# Fitting a minibinder to an N-acetyltransferase

How does a small protein hold on to a surface where greasy side chains, backbone hydrogen-bonding groups and charges lie side by side? That was the problem posed by our target, an N-acetyltransferase from Actinomycetes. Covering hydrophobic surface generally pays, but any polar group that loses its water needs a new partner.

Here is the target: MADRKGGGQAGGVGAKIATYLEMTSPDQLRPADPVAGLALEPVAATNPLVRRLHDRIAMPHGWSSLAWSPRRWAEWLATAGWHWVVRVDGQDAGLVSMEERGEGEVAIAVFGLVPEFVGRGYGGYALTLAVRKAWNLPITPPARRIWLHTSTADHPHALPNYRRRGFRPYRTEIEPA

And here is the starting minibinder, 66 residues long: QDPYADMSPAELRRLWRRRFLAFARRNGLSPDQPNVRAIIDALFDPAKPFDREVFPEEQFSDANLQ

Co-folded model of the target and the binder:
């Protein structure tokens, strides 16, 4: 069995373990060193780049949002009001999307880099900038808690990156296959 | 009533780590996989206080290890 891939073979996709993490004060942020040429640029939810970048980020990890109908996607965009493109030297390198959940709760619903930018040392600073955006959203009441989740299907550096920037785990969940 | 009332944080960490690893194995999630190792390093670090509420007992109890 020389060609072993995920899917239906031994060692294929089973249950995932989701880790939920939170930050409850701006002072908990541990910034990464700046990366020259890396910035977050606002983008309108209606810009097709949002879905395009989402799909490129999500595909290697099998995110359930890849299977959303166009109606389900449009419903999400109507409630997720804040999107940025991660730009590296002018190139579209990733996406950050956030949802206001009421009562000062902010979810980072999407955070990721497209495959050609993964593993090059950009994730720490991109996350630092995203957390700063979240704390400064023009929402009422002001942000008091930022939360997100990651699973065993995501890049193995995701959880360490969140921890290194000051996110603290508060719950795990089993996600059936 | 709390069946773990007499256990130290270190004893709880060892018990929940064992339960996590048994669960992971049964679901095809080996400790050799980088994502599983990342959870072990982040959530079962002996240098940090253990918080068993991060791991819901209904999902990680001995009765649910298949």
């Amino acid at each position: 069995m020389a060609d072993r891939k995920g899917g239906g073979q031994a060692g294929g996709v089973g249950a995932k373990i989701a880790t939920y993490l939170e930050m409850t004060s701006p002072d908990q942020l541990r910034p990464a060193d700046p990366v020259a040429g890396l910035a977050l640029e606002p983008v309108a939810a209606t810009n097709p780049l949002v879905r395009r970048l989402h799909d490129r980020i999500a595909m290697p990890h099998g995110w359930s949002s890849l299977a959303w109908s166009p109606r389900r996607w449009a419903e999400w965009l109507a409630t997720a009001g804040w999107h940025w493109v991660v730009r590296v030297d002018g190139q579209d390198a990733g996406l950050v999307s956030m949802e206001e959940r009421g009562e000062g709760e902010v979810a980072i619903a999407v955070f990721g880099l497209v495959p050609e930018f993964v593993g090059r040392g950009y994730g720490g600073y991109a996350l630092t900038l995203a957390v700063r955006k979240a704390w400064n959203l023009p929402i009422t009441p002001p942000a008091r808690r930022i939360w997100l989740h990651t699973s065993t299907a995501d890049h193995p550096h995701a959880l360490p990156n969140y921890r290194r920037r000051g996110f603290r785990p508060y719950r795990t969940e089993i996600e059936p296959a | 009533q709390d069946p773990y009332a007499d256990m130290s944080p270190a004893e709880l960490r060892r018990l929940w780590r064992r339960r996590f690893l048994a669960f992971a194995r049964r679901n095809g999630l080996s400790p050799d996989q980088p994502n599983v190792r990342a959870i072990i390093d982040a959530l079962f670090d002996p240098a940090k206080p253990f918080d068993r509420e991060v791991f819901p007992e209904e999902q990680f109890s001995d009765a649910n290890l298949q």

Everything said here about structures and binding comes from computation, not measurement.

At the start, the binder's first helix lay against target Ile17 and Ile174. Its second helix met the target's Pro156, Leu159, Pro160 and Arg163, and a binder loop followed the target strand from Pro169 to Ile174. A script chose the mutations, applying each set to the best design so far. Mutated residues always belong to the binder, and the residues they touch to the target.

## Q59K

We begin in the binder's loop, where Gln59 lay against target Ile174 and hydrogen-bonded to its backbone. With lysine there, predicted affinity improved greatly, and the mutation was kept.

Lys59 gave up the hydrogen bond, stayed against Ile174 and formed a salt bridge with target Glu173. Elsewhere, binder Asp45 paired with target Arg163, and binder Lys48 no longer sat near that arginine. Better charge matching at both sites may explain the gain.

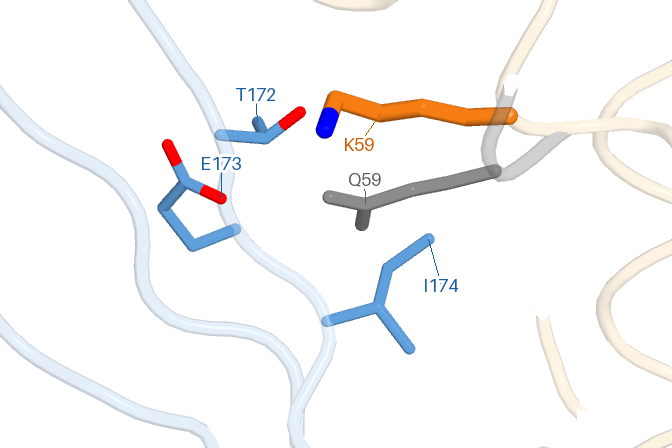
Q59K beside target Thr172, Glu173 and Ile174, with the old side chain in gray, the new one in orange and target residues in blue. Throughout, dashed lines are the polar contacts of just the one model drawn; some don't hold up in repeat predictions, and the text doesn't count them.

## P34I/D45L/V54A/F55Y

Pro34, in the second helix, touched target Pro156. In the loop, Asp45 paired with Arg163, Val54 ran along Pro169 to Thr172, and Phe55 covered Thr172 and Ile174. Given these mutations, binding was expected to be greatly diminished, and they were discarded.

The variant could not be placed reliably on the target, so we have no new contacts to interpret and cannot single out a cause.

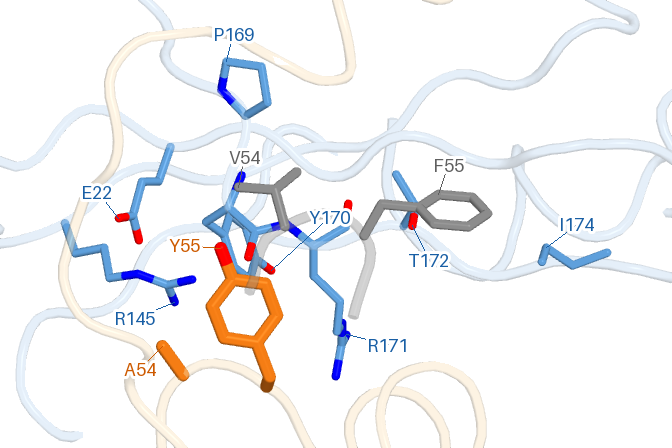
V54A and F55Y, laid onto the earlier design's pose, near target Pro169 to Thr172 and Ile174.

## A42V

Ala42, in the second helix, faced target Leu159 and Arg163. After the change to valine, modelled binding moved upward, making this the best design so far.

Val42 kept both neighbors and also reached target Pro160, although binder Asp45 lost its salt bridge. A little more hydrophobic bulk probably filled the space against the target helix more completely.

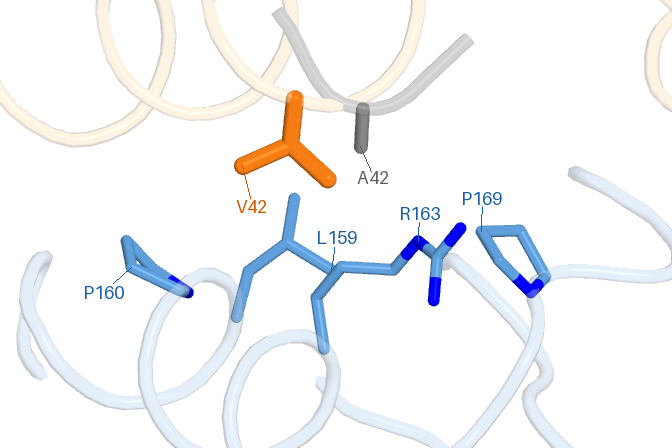
A42V with target Leu159, Pro160, Arg163 and Pro169.

## F23A/K48E/E53S/K59Q

Phe23, in the first helix, rested on target Ile17 and Ile174. In the loop, Lys48 was again near Arg163, Glu53 grazed Tyr170, and Lys59 by now only leaned on Ile174. This variant was predicted to bind more strongly than the best design so far, and all four mutations were carried forward.

Glu48 formed a salt bridge with target Arg163, and the restored Gln59 regained its hydrogen bond to the Ile174 backbone. Ala23 and Ser53 hardly reached the target. Turning repulsion into attraction is an appealing explanation, but no variant tested it alone.

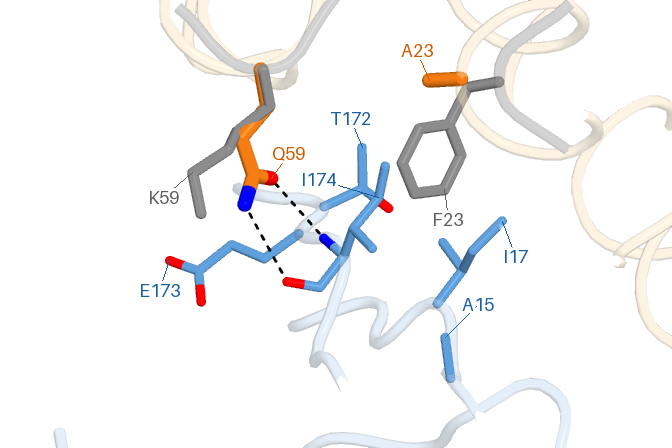
K59Q and F23A with target Ala15, Ile17 and Thr172 to Ile174.

## A24L

Ala24, also in the first helix, only brushed target Ile17. Following A24L, the modelled complex was about equally stable, so alanine stayed.

Leu24 did settle against Ile17, while binder Asn27 lost touch with target Ala15. Other binder side chains already covered Ile17, so perhaps another had little to add.

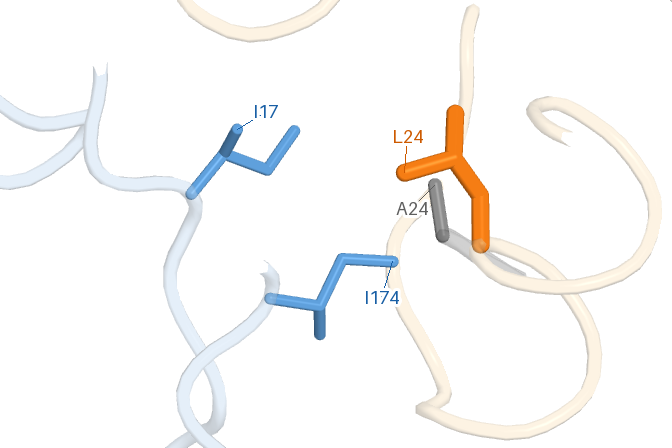
A24L with target Ile17 and Ile174.

## Q59E

Back in the loop, Gln59 had both packing and a hydrogen bond with target Ile174. With glutamate, predicted affinity was essentially unaltered, and glutamine was retained.

Glu59 kept the hydrogen bond to the backbone but not the packing. In this setting, the position apparently tolerated a negative charge without profiting from it.

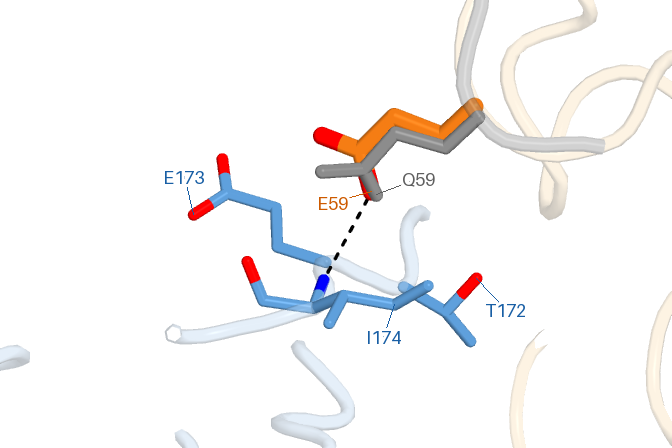
Q59E with target Thr172, Glu173 and Ile174.

## I39L/V42E/E48K/V54L

In the second helix, Ile39 bridged target Ile17 and Leu159, and Val42 met Leu159, Pro160 and Arg163. In the loop, Glu48 paired with Arg163 and Val54 lay along Tyr170 to Thr172. The model expected diminished binding from this set, and it was dropped.

Glu42 gained a salt bridge to target Arg163 but missed Pro160, and Lys48 put a positive charge back beside the arginine. Leu39 traded Leu159 for Thr152, while Leu54 kept its backbone pairing with Thr172. The new salt bridge seemingly could not offset the other changes.

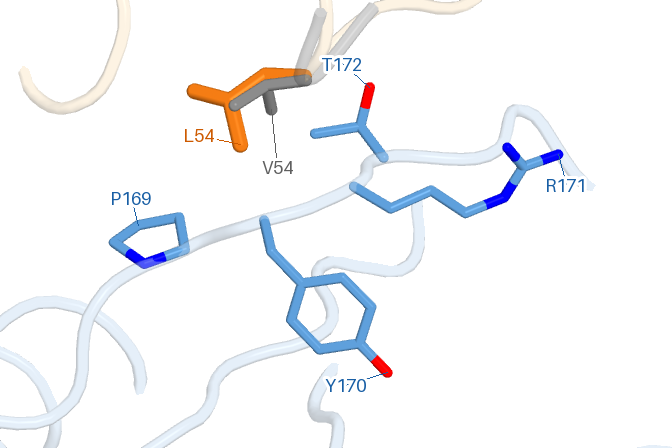
V54L with target Pro169, Tyr170, Arg171 and Thr172.

## V42L

Now consider Val42 alone, nestled against target Leu159, Pro160 and Arg163. With leucine, one carbon larger, computed binding moved downward, and valine stayed.

Leu42 touched Leu159 and Arg163 but not Pro160, and binder Pro34 came away from target Pro156. The longer side chain may have changed how the whole helix sat.

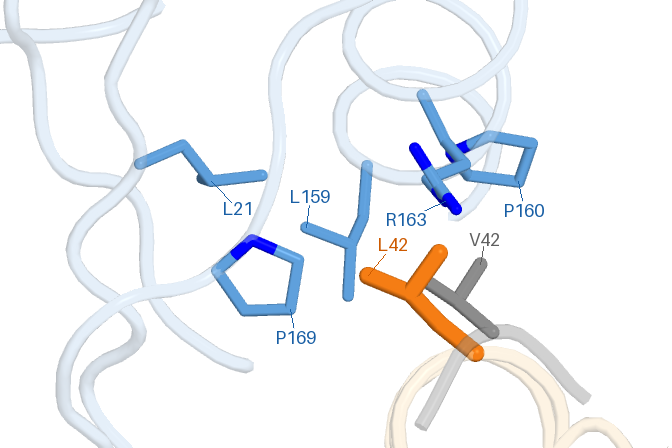
V42L with target Leu21, Leu159, Pro160, Arg163 and Pro169.

## F20Y/A38E/V42A/F55V

Phe20, in the first helix, touched target Ile17. Ala38 and Val42 shared Pro160 on the target helix, and Phe55, in the loop, lay on Thr172. This variant's predicted binding was far weaker than that of the best design so far, and it was set aside.

Tyr20 added a hydrogen bond to target Thr172, and Glu38 and Val55 kept their predecessors' partners. But Ala42 touched only Arg163, and binder Pro34 left target Pro156. Undoing the helpful valine probably contributed, as might placing a carboxylate against the nonpolar Pro160.

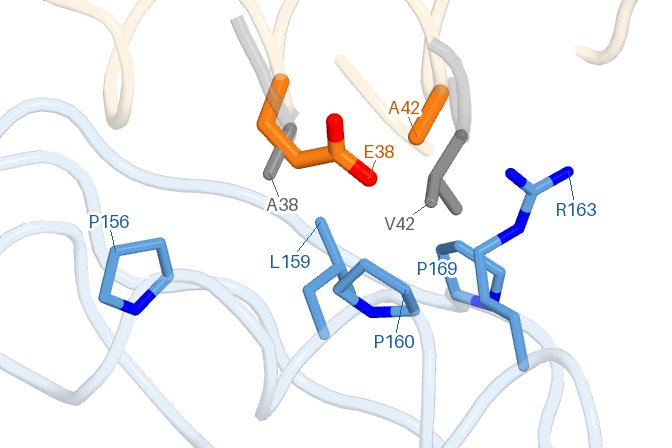
V42A and A38E with target Pro156, Leu159, Pro160, Arg163 and Pro169.

## E48M/V54M/E58M/Q59T

These were all loop positions. Glu48 paired with target Arg163, Val54 followed Tyr170 to Thr172, Glu58 skimmed Arg171, and Gln59 held Ile174. Following the mutations, the complex was computed to be far less stable, and none was kept.

Met48 lay against Arg163 but could not form a salt bridge. Met54 preserved the backbone pairing, whereas Met58 and Thr59 found no lasting partner, and binder Phe60 slipped off target Ile174. Losing polar anchors in separate parts of the loop plausibly loosened the interface.

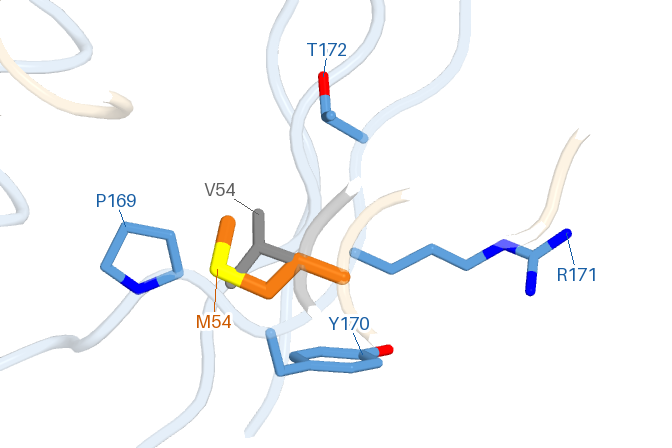
V54M with target Pro169, Tyr170, Arg171 and Thr172.

## L29Q

Leu29, in the loop between the binder's helices, covered target Ala15, Lys16 and Ile17. With glutamine, predicted affinity was compromised, so leucine remained.

Gln29 abandoned that patch and hydrogen-bonded to target Thr152. With no other contacts changing, we can reasonably infer that the packing was worth more than the new bond.

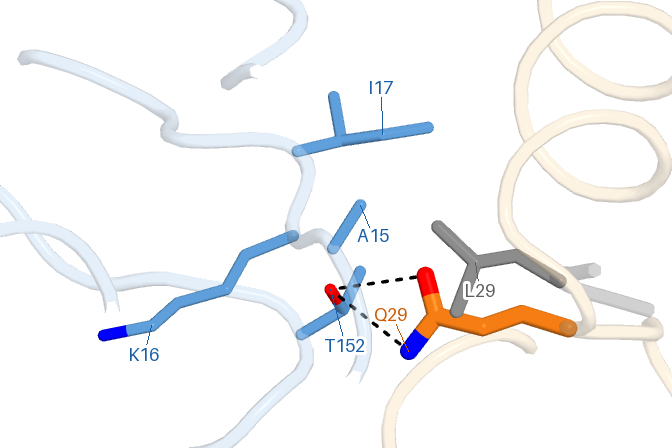
L29Q with target Ala15, Lys16, Ile17 and Thr152.

## V42Y

What about an aromatic ring where Val42 met target Leu159, Pro160 and Arg163? Given tyrosine, the model expected diminished binding, and the mutation was not adopted.

Tyr42 reached target Leu21 and Pro169 and hydrogen-bonded to the Phe167 backbone. Meanwhile, binder Pro34 and Ala38 lost their target prolines, and binder Glu48 lost its salt bridge. The ring seems to have won contacts at its neighbors' expense.

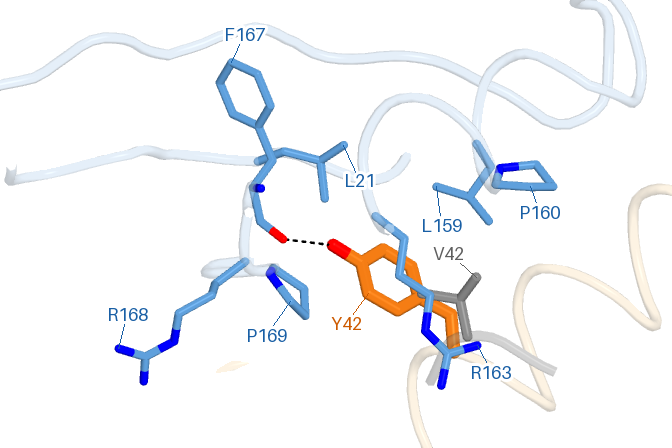
V42Y with target Leu21, Leu159, Pro160, Arg163 and Phe167 to Pro169.

## V42D

Here the same valine, against the same target helix, became a short, charged aspartate. Modelled binding moved sharply downward, and valine again stayed.

Asp42 formed a salt bridge with target Arg163 but missed Pro160, and binder Pro34 and Ala38 lost their packing. Taking water from a carboxylate beside target Leu159 probably cost more than the ion pair returned.

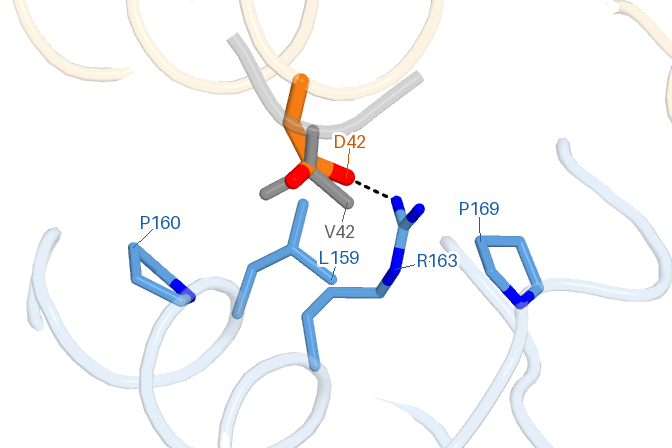
V42D with target Leu159, Pro160, Arg163 and Pro169.

## F20V/V36M/E48N/V54M

In the helices, Phe20 rested on target Ile17 and Val36 just reached Thr152. In the loop, Glu48 paired with Arg163 and Val54 lined the target strand. This variant was predicted to bind more weakly than the best design so far and was discarded.

Val20 scarcely reached Ile17, though Met36 now touched both it and Thr152. Asn48 offered Arg163 a hydrogen bond in place of the salt bridge, and Met54 kept the backbone pairing. The lost ring or the lost charge could each have contributed.

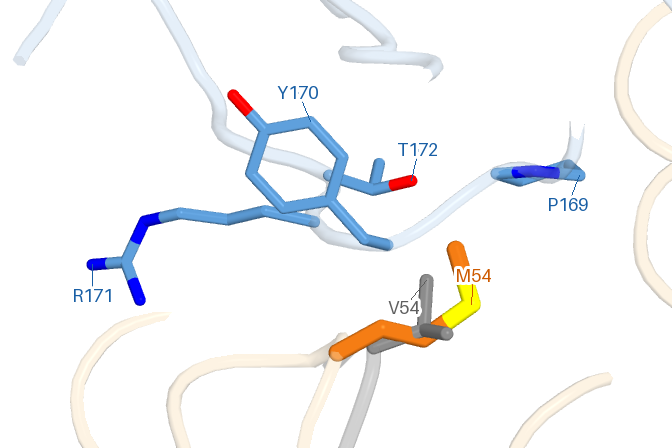
V54M beside the target strand from Pro169 to Thr172.

## F55L

Phe55, in the loop, lay on target Thr172. Following F55L, the predicted complex was about as stable as before, and phenylalanine was retained.

Leu55 touched the same threonine, suggesting that an aromatic ring was unnecessary. Notice that binder Val42 lost target Pro160 here without evident penalty, so that contact alone is unlikely to explain valine's advantage.

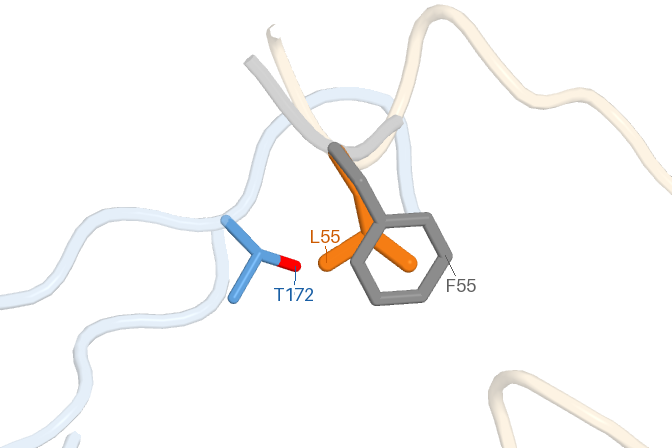
F55L with target Thr172.

## V42M

Methionine put a flexible chain where Val42 touched target Leu159, Pro160 and Arg163. Predicted affinity fell, and the mutation was left behind.

Met42 exchanged Pro160 for Pro169, and binder Pro34 parted from target Pro156, although binder Glu48 gained a salt bridge with target Arg168. As with leucine and tyrosine, extra length probably disturbed the seating of the helix.

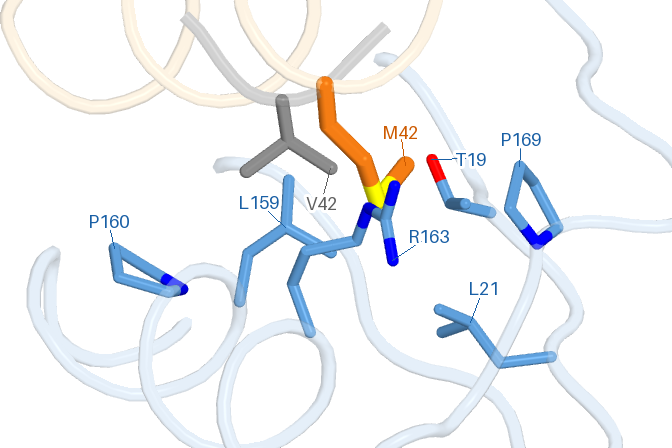
V42M with target Thr19, Leu21, Leu159, Pro160, Arg163 and Pro169.

## F20I/L29F/N35Y/F60I

Phe20 touched target Ile17, Leu29 covered Ala15 to Ile17, and Phe60, in the loop, met Ile174. Asn35, in the second helix, touched Thr152 and Pro156 and hydrogen-bonded to the Thr152 backbone. Given these mutations, expected binding was greatly diminished, and they were rejected.

Tyr35 found new hydrogen bonds with target Thr19 and Thr150, and Phe29 kept its patch while adding Thr152. However, Ile20 and Ile60 largely lost contact, and binder Ile39 came off target Ile17 and Leu159. The larger rings may have displaced existing packing, though we cannot separate that from the loss of the two original phenylalanines.

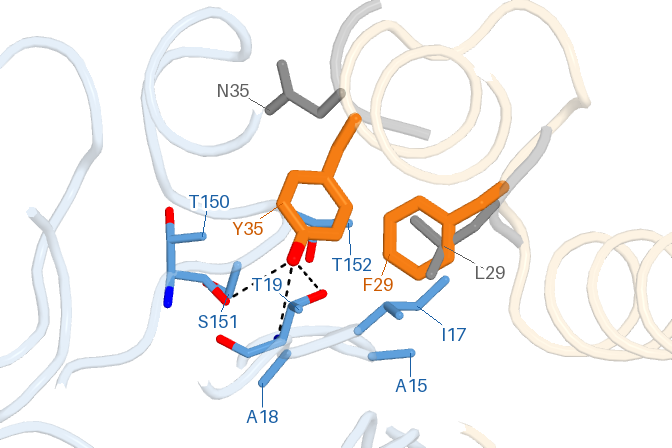
N35Y and L29F with target Ala15, Ile17 to Thr19 and Thr150 to Thr152.

## F23A/A42V/K48E/E53S: the resulting design

The best design overall carried F23A/A42V/K48E/E53S, with position 59 back at its original glutamine. It was predicted to bind far better than the start, with a confidently modelled interface.

Here is its sequence: QDPYADMSPAELRRLWRRRFLAAARRNGLSPDQPNVRAIIDVLFDPAEPFDRSVFPEEQFSDANLQ

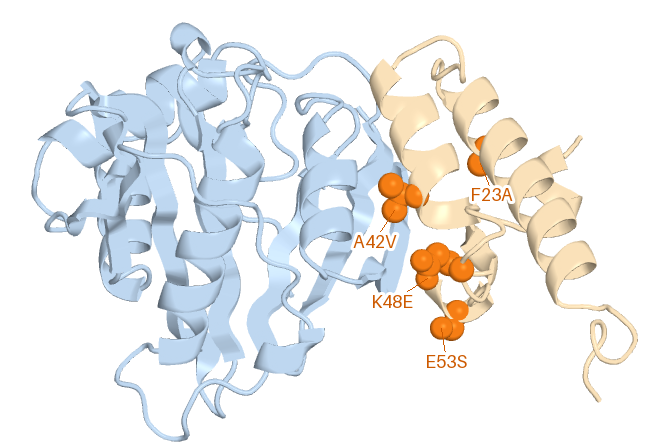
The whole final complex, with the target in pale blue, the binder in pale orange and side chains that differ from the start as orange spheres.

So what did this target want? The predictions favored hydrophobic cover around target Ile17, supplied by binder Phe20, Leu29 and Ile39, with the cleanest evidence for Leu29. Against the target helix they favored a compact, nonpolar valine at binder position 42, in a helix that also seated Pro34 and Ala38 on target prolines and let Asn35 bond to the backbone of target Thr152.

In the binder's loop, the favored design placed Glu48 opposite target Arg163, though that choice was only ever tested alongside others. Val54 paired its backbone with target Thr172, and Gln59 and Phe60 held target Ile174. Binder position 55 accepted leucine as well as phenylalanine. Position 59 accepted several long polar side chains, with lysine a large predicted gain in the starting design.

The predictions disfavored larger or acidic residues at binder position 42, polar glutamine at 29 and, less certainly, a positive charge at 48. Above all, they gave little reason to pursue a new hydrogen bond or salt bridge at the price of packing that already fitted.